# A nanobody on a CRM domain: one helix, one loop and the side chains between them

The target is a CRM domain-containing protein, and the chain used here may be just one domain of it. CRM domains are known for binding RNA. The binder is a nanobody, which grips mainly through three variable loops, CDR1, CDR2 and CDR3. Every structure and every outcome below is computed; nothing has been measured in a lab.

Target sequence: MLSREKKSLRQIAHHLDSVILVGDQGVTSGVELETERALKDHELIKVKISISDREARDLAAHALAATCHAEIVQRIGRVFVFYRENPKANPKLSNVKRFA

Starting nanobody sequence: QVQLQESGGGLVQPGGSLRLSCAASGSIAPIYSMGWYRQTPGNQRELVATIPDPDDIIYADSLKGRFTISRENAENTVYLQMNSLKPEDTAIYYCKYSRLRGSYGAERYWGQGTQVTVSS

Computed backbone of the complex, before any changes:
């Protein structure tokens, strides 16, 4: 993904609330399923990861993104912005399409 | 079951450069982090830089600009380019490999360390 494209996605993401919360149990199968659904619907989402160990948190974020075939386009503290394009996404649900 | 092989340390004059390398071998996870830490006598190891993913780089704030970390996934190797070296950069530099343990923890492997000495 080009740096210019990431900048555009980050501007949109600034307005979003976190929709996925990863707690102390980490990247469970439930979290994976909810993240997959959110990406399918919204394409661009915020994932907040509450794992206290920063290194474990970063590993968990990248593992979740890989499982969901998403890119991480931004990290702000414990919040990670995930992106996965879905050409068939409902334009009223897609954060990229409805805020573009 | 991960082995780390470090190289590139040594003695250098102030203002000089060194390039450290660390190759990981063994049972390498699909998602892993590698990085460099350093330690002076009597102090805790401090972060220099890590790469949790090829496109995700984290530097210690005080070292940004002089040091550049890079990662070569095909060989599971991380590099630290150290420029404009100062006597205060003298330390043992440790390579670290980390991977998820289960869904939330980190399993960590450390290299033996390589000495960097910046002195006239």
């Amino acid at each position: 993904m080009l740096s210019r494209e990431k900048k555009s996605l980050r501007q949109i993401a600034h307005h979003l609330d976190s929709v996925i919360l990863v707690g102390d149990q980490g990247v469970t199968s439930g979290v994976e399923l909810e993240t997959e659904r959110a990406l399918k619907d919204h394409e661009l989402i915020k994932v907040k990861i509450s794992i206290s160990d920063r290194e474990a948190r970063d590993l968990a974020a990248h593992a979740l993104a890989a499982t969901c075939h998403a890119e991480i386009v931004q990290r702000i503290g414990r919040v990670f912005v995930f992106y996965r394009e879905n050409p068939k996404a409902n334009p009223k649900l897609s954060n990229v399409k409805r805020f573009a | 079951q991960v082995q780390l092989q470090e190289s590139g340390g040594g003695l250098v004059q102030p203002g000089g450069s060194l390039r450290l390398s660390c190759a990981a071998s063994g049972s390498i996870a699909p998602i892993y982090s590698m990085g460099w830490y350093r330690q002076t006598p009597g102090n805790q190891r401090e972060l220099v830089a890590t790469i949790p993913d090829p496109d995700d780089i984290i530097y210690a704030d005080s070292l940004k600009g002089r040091f550049t970390i890079s990662r070569e996934n095909a060989e599971n190797t991380v590099y630290l380019q150290m420029n404009s070296l100062k006597p205060e950069d003298t330390a043992i530099y440790y390579c670290k490999y980390s991977r998820l343990r289960g869904s939330y923890g980190a399993e960590r492997y450390w290299g033996q360390g390589t000495q960097v000495t910046v002195s006239s």

The nanobody covers a helix on the target running from Arg54 to Ala66. This surface is mixed: Glu55 and Asp58 are acidic, Leu59, Ala60 and Ala63 are greasy, and His62 sits among them. Beside the helix lie the loop from Asp24 to Thr28, the stretch from Ile51 to Asp53, and the basic residues Lys6 and Arg75. In the starting model, CDR1 and CDR2 lie mostly over the helix, while CDR3 reaches from the helix to the loop.

## CDR3 at the target's 24–28 loop

Does the serine 103 to threonine variant enhance binding of the nanobody to the target? No, predicted binding is essentially unaltered, and the starting design remains the current lead. Ser103 uses its side chain to hydrogen-bond the backbone of the target's Gln25, and its own backbone pairs with that of Val27. Threonine keeps both bonds, probably because it carries the same hydroxyl group.

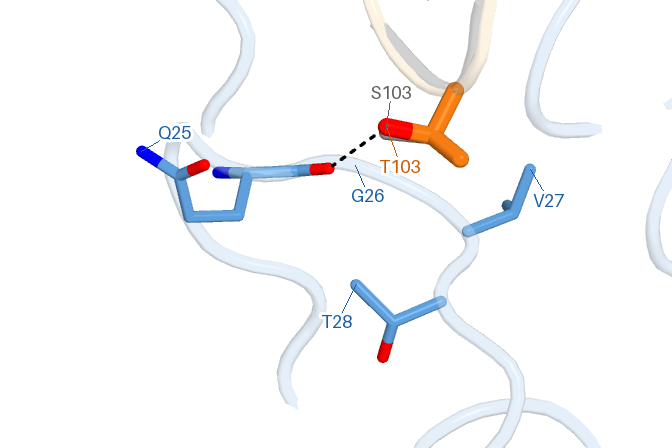
Serine 103 to threonine beside the target's Gln25, Gly26 and Val27, with the old side chain gray, the new one orange and the target's residues blue. Dashes in these pictures mark polar contacts in a single prediction; some don't hold up in repeat predictions, and the text doesn't count them.

In the computational model, do arginine 99 to lysine, serine 103 to alanine, tyrosine 104 to tryptophan and arginine 108 to tyrosine together tighten or loosen the complex? They loosen it, so the lead stays. Ala103 loses the side-chain bond to Gln25, and Trp104 touches Gln25 but no longer Ile51. Arg108 had salt bridges to the target's Asp53 and Glu55; Tyr108 keeps only a hydrogen bond to Asp53. That lost charge pairing may matter, though four mutations share the result.

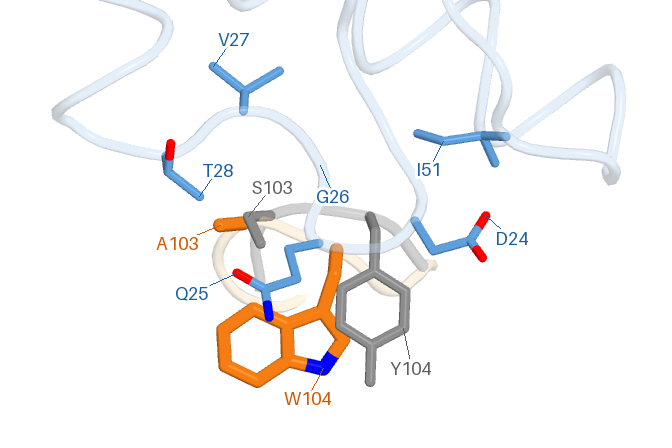
Serine 103 to alanine and tyrosine 104 to tryptophan near the target's Gln25, Val27 and Ile51.

## Charges and greasy contacts around the helix

Rate aspartate 56 to arginine with arginine 108 to histidine: helps, hurts or neutral? Hurts, and by a large margin in the predictions; the lead is unchanged. Asp56 bonds to the target's His62 and forms a salt bridge with Arg75. Arg56 finds a new partner in Asp58 but sits near Arg54 and Arg75, while His108 only grazes Glu55. Placing positive charge beside positive charge is a likely part of the problem.

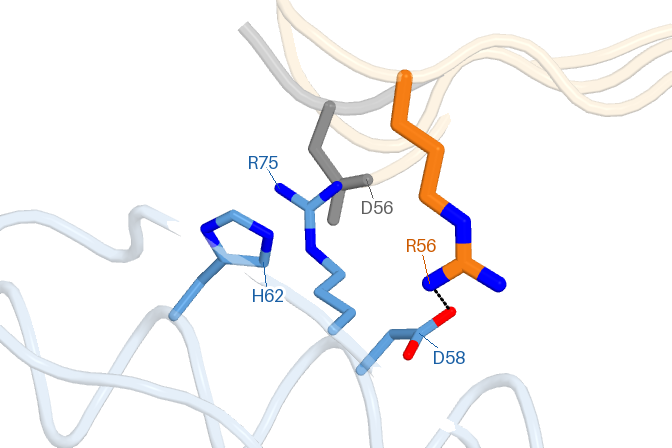
Aspartate 56 to arginine near the target's Asp58, His62 and Arg75.

Does the variant with tyrosine 32 to arginine, serine 98 to asparagine, leucine 100 to glutamine and tyrosine 104 to arginine enhance binding? No, it reduces predicted binding severely, and the lead holds. The model cannot settle on a placement for this variant, so there are no new contacts to read. In the lead, Leu100 rests on the target's Leu59 and Ala60, where polar glutamine is presumably a poorer match, but the mutations cannot be separated.

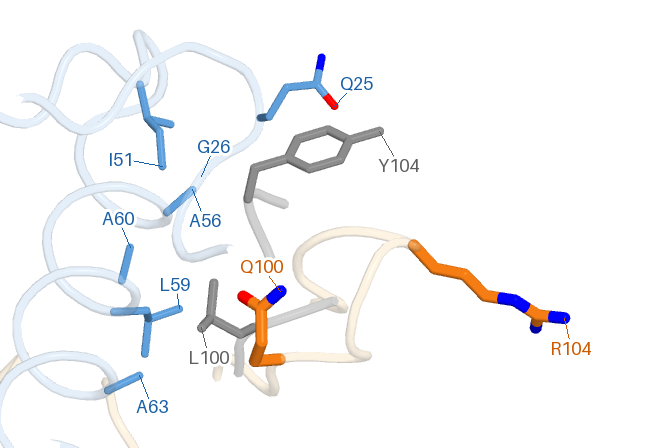
Tyrosine 104 to arginine and leucine 100 to glutamine, laid onto the earlier design's pose, near the target's Gln25, Ile51, Leu59 and Ala60.

In the computational model, do isoleucine 31 to phenylalanine, serine 33 to lysine, tyrosine 104 to phenylalanine and arginine 108 to tyrosine tighten or loosen the complex? They loosen it greatly, and the lead stays put. Lys33 gains salt bridges to the target's Glu55 and Asp58. Against that, Phe31 keeps only Ala63 of Ile31's three contacts, Phe104 loses Gln25, and Tyr108 gives up both of Arg108's salt bridges. The new charge pairs apparently don't cover those losses.

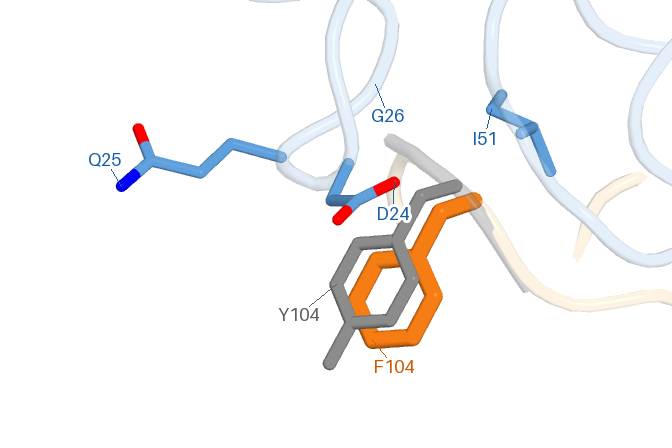
Tyrosine 104 to phenylalanine near the target's Gln25 and Ile51.

## CDR2 above Asp58 and His62

Rate proline 52 to isoleucine: helps, hurts or neutral? Helps, according to the predictions, and this design becomes the current lead. Pro52 rests on the target's Asp58; Ile52 reaches His62 as well. Nearby, the binder's Asp55 gains a salt bridge to Lys6, although a few light contacts from CDR1 and Asp53 disappear. Isoleucine's larger greasy side chain plausibly suits this spot, and here the mutation stands alone.

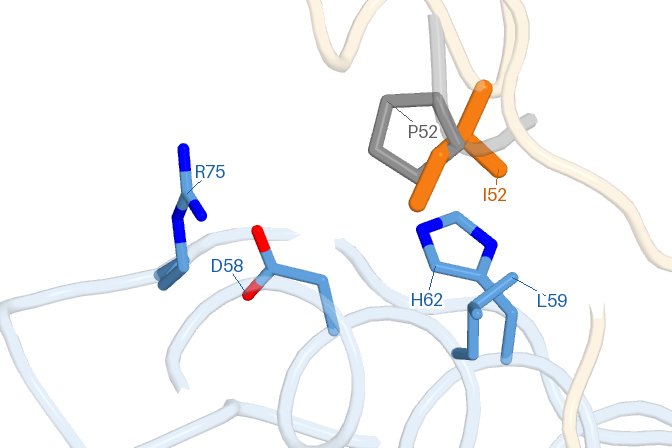
Proline 52 to isoleucine near the target's Asp58 and His62.

## CDR3 between helix and loop

Does the variant with serine 98 to asparagine and leucine 100 to asparagine enhance binding? No, it reduces predicted binding by a wide margin, leaving the Ile52 design in the lead. Again the model finds no dependable placement. What is at stake is Ser98's hydrogen bond to the target's Glu55 and Leu100's contact with Leu59 and Ala60. A polar side chain at 100 probably fits that greasy patch badly, though Asn98 may share the blame.

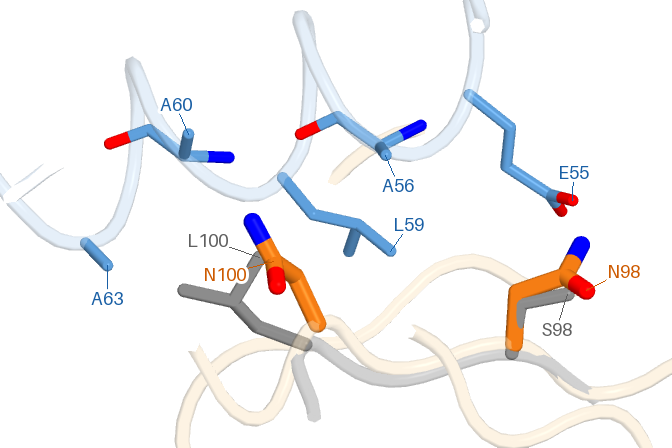
Leucine 100 to asparagine and serine 98 to asparagine, laid onto the earlier design's pose, near the target's Glu55, Leu59 and Ala60.

In the computational model, does serine 103 to glycine tighten or loosen the complex? Neither; the modelled complex ranks about the same, and the lead is kept. Gly103 has no side chain to bond with Gln25, yet its backbone still pairs with the target's Val27. That surviving backbone bond may be what counts most here. The binder's Ser33 also picks up a hydrogen bond to Glu55.

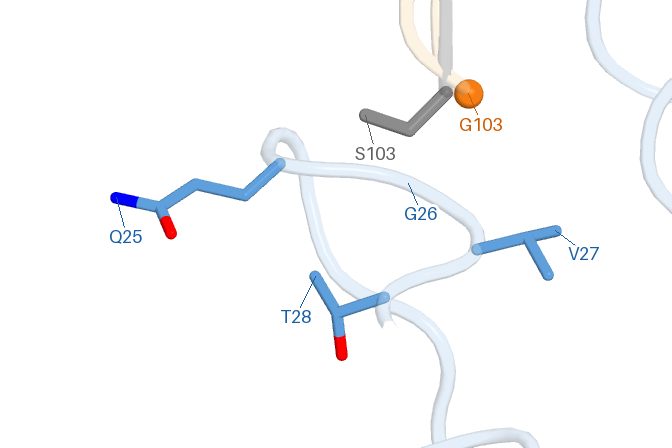
Serine 103 to glycine near the target's Gln25, Gly26 and Val27.

## CDR1 and CDR2 along the helix

Rate isoleucine 31 to leucine, tyrosine 32 to histidine, serine 33 to threonine and aspartate 56 to valine: helps, hurts or neutral? Hurts badly in the predictions, so the lead is unchanged. No reliable pose emerges. In the lead, Asp56 bonds to the target's His62 and pairs with Arg75, and uncharged valine can form no salt bridge. That is a reasonable suspect, but not an isolated one.

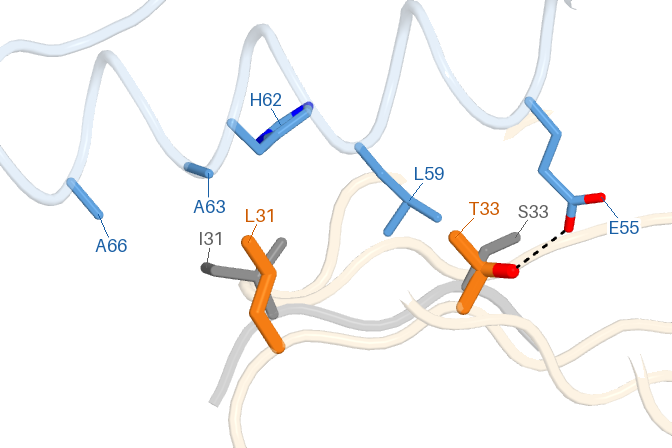
Isoleucine 31 to leucine and serine 33 to threonine near the target's Glu55, Leu59, His62 and Ala63.

Does the variant with isoleucine 52 to serine, aspartate 53 to tyrosine, aspartate 55 to glutamate and serine 98 to aspartate enhance binding? No, it reduces predicted binding sharply, and the lead remains. The pose is once more unsettled. Ser52 is smaller and more polar than the isoleucine that touches Asp58 and His62, and Asp98 would bring negative charge toward the target's Glu55. Either could contribute.

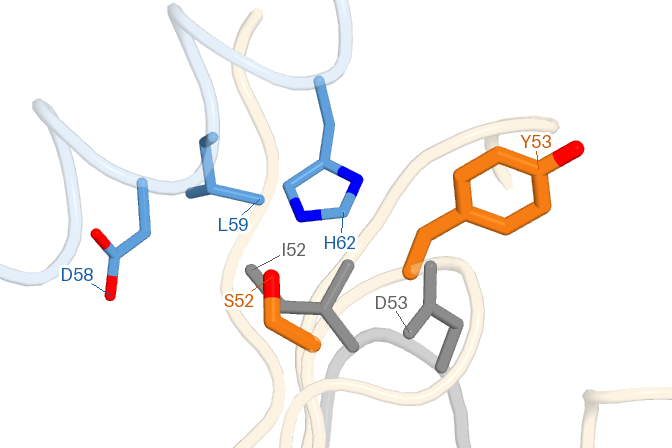
Isoleucine 52 to serine and aspartate 53 to tyrosine, laid onto the earlier design's pose, near the target's Asp58 and His62.

In the computational model, do aspartate 53 to threonine and glycine 105 to serine tighten or loosen the complex? They tighten it, and the pair is carried forward as the new lead. The contacts don't explain why. Residue 53 only brushes the target's His62 before and after, and residue 105 does the same with Ala56.

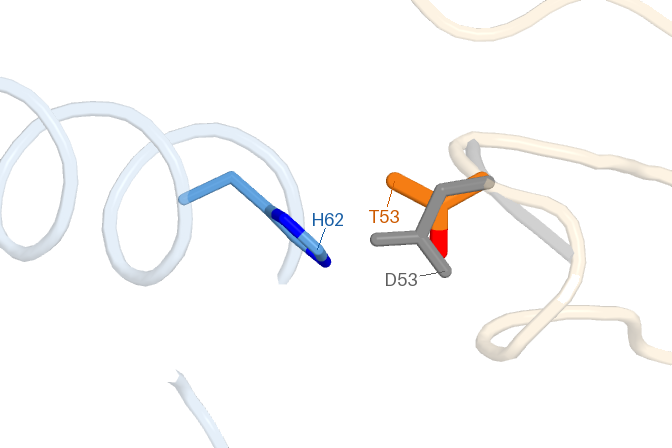
Aspartate 53 to threonine near the target's His62.

## CDR1 and CDR3 across Glu55, Leu59 and the loop

Rate tyrosine 32 to asparagine, serine 33 to isoleucine, arginine 99 to lysine and tyrosine 104 to serine: helps, hurts or neutral? Helps, the predictions say, and all four mutations join the current lead. Ser33 had a hydrogen bond to the target's Glu55; Ile33 instead lies against Glu55 and Leu59. Ser104 keeps Gln25 but drops Ile51, while residues 32 and 99 still just graze Leu59. A greasy side chain beside Leu59 is a plausible gain, though not a proven source of the improvement.

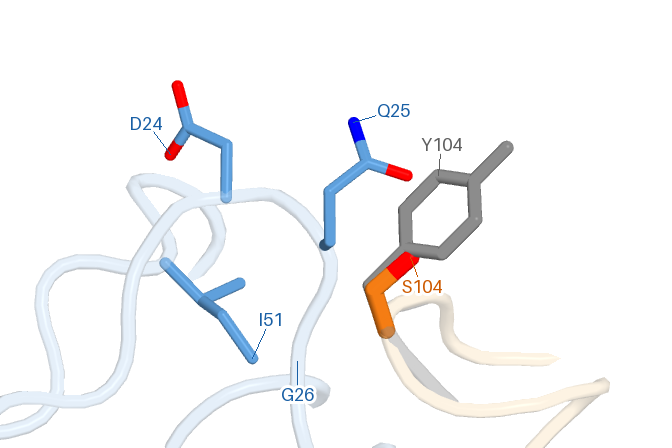
Tyrosine 104 to serine near the target's Gln25 and Ile51.

Does the variant with aspartate 56 to glutamate, serine 98 to alanine, serine 103 to asparagine and serine 104 to asparagine enhance binding? No, predicted binding is roughly unaltered, and the lead stays. Glu56 keeps the bond to the target's His62 but loses the Arg75 salt bridge, and Ala98 loses its bond to Glu55. Asn104 adds a side-chain bond to the backbone of Asp24 and touches Ile51. Gains and losses may simply offset each other.

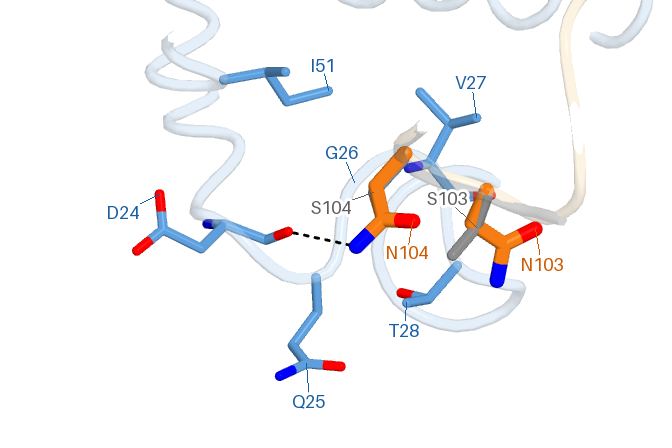
Serine 103 to asparagine and serine 104 to asparagine near the target's Asp24, Gln25, Val27 and Ile51.

In the computational model, do isoleucine 31 to leucine, isoleucine 33 to valine, serine 98 to glycine and serine 105 to isoleucine tighten or loosen the complex? They loosen it, and the lead is retained. Leu31 actually touches more of the helix, and Val33 keeps Glu55 and Leu59. But Gly98 has no side chain to bond with the target's Glu55, and Ile105 holds no steady contact. The lost polar bond may weigh in.

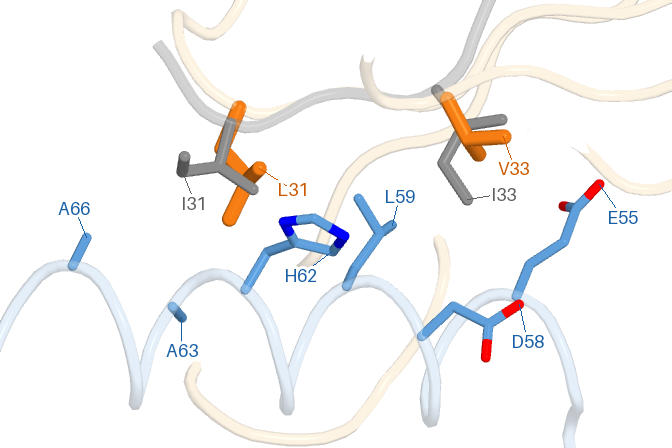
Isoleucine 31 to leucine and isoleucine 33 to valine near the target's Glu55, Leu59, His62 and Ala63.

Rate serine 98 to arginine with serine 104 to asparagine: helps, hurts or neutral? Hurts, in the predictions, so the lead doesn't move. Arg98 forms salt bridges with the target's Asp53 and Glu55, but Arg108 loses its own bridges to the same two residues. One arginine seems to replace the other rather than add to it. Asn104 again bonds to the backbone of Asp24.

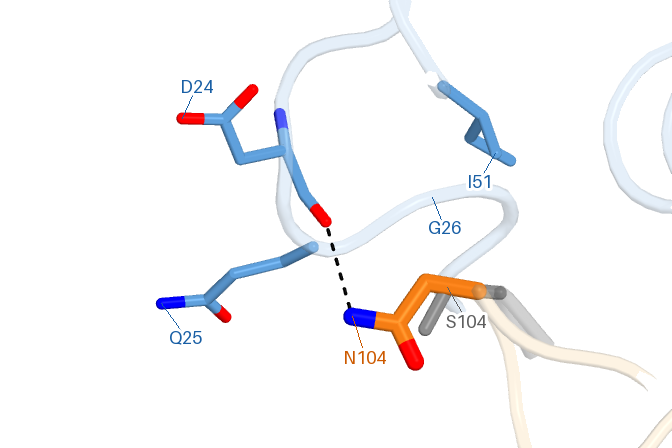
Serine 104 to asparagine near the target's Asp24, Gln25 and Ile51.

Does the variant with isoleucine 31 to proline and leucine 100 to phenylalanine enhance binding? No, predicted binding is about the same, and the lead stands. Pro31 touches the target's Leu59, His62 and Ala63, and Phe100 adds Ala63 to Leu100's contacts, while Ser104 lets go of Gln25. Both new side chains are nonpolar, which probably lets them suit this greasy stretch.

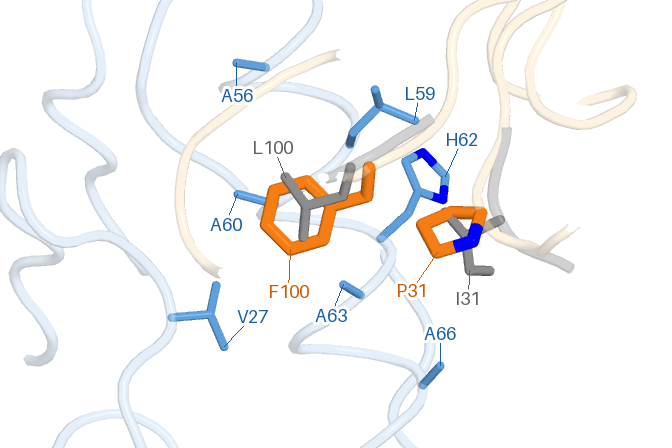
Leucine 100 to phenylalanine and isoleucine 31 to proline near the target's Leu59, Ala60, His62 and Ala63.

The overall best is therefore the design with Asn32, Ile33, Ile52, Thr53, Lys99, Ser104 and Ser105, which is predicted to bind far better than the start.

Final nanobody sequence: QVQLQESGGGLVQPGGSLRLSCAASGSIAPINIMGWYRQTPGNQRELVATIITPDDIIYADSLKGRFTISRENAENTVYLQMNSLKPEDTAIYYCKYSKLRGSSSAERYWGQGTQVTVSS

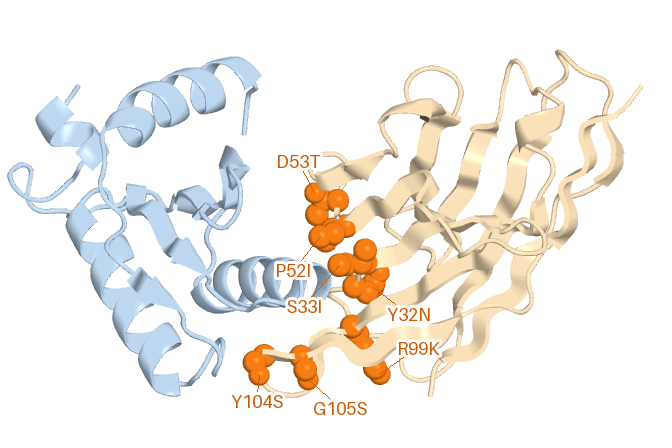
The whole final complex, with the target in pale blue, the binder in pale orange and the side chains that differ from the start as orange spheres.

## What this surface asks of a binder

The predictions favor greasy side chains over the helix. Isoleucine at 52 has the clearest support, since it helps on its own. Position 100 wants a nonpolar residue against Leu59 and Ala60: leucine and phenylalanine both serve, while both variants with a polar residue there fare far worse. Isoleucine at 33 arrives in a winning group, but its share is unknown.

Charge should oppose charge. An acid at 56 faces His62 and Arg75, and the variants with arginine or valine there do badly. Arginine at 108 answers Asp53 and Glu55, and every variant that replaces it loses ground. Position 98 does best with a small residue: serine bonds to Glu55, alanine appears in an even result, and asparagine, aspartate, arginine and glycine all appear in weaker designs.

At the 24–28 loop, the backbone pairing of residue 103 with Val27 seems to matter more than its side chain, since threonine and glycine each change little. Serine at 104 is enough, and larger aromatic residues or arginine there show no benefit. Most of these variants changed several residues at once, so all but the single-mutation lessons are leads to test, not rules.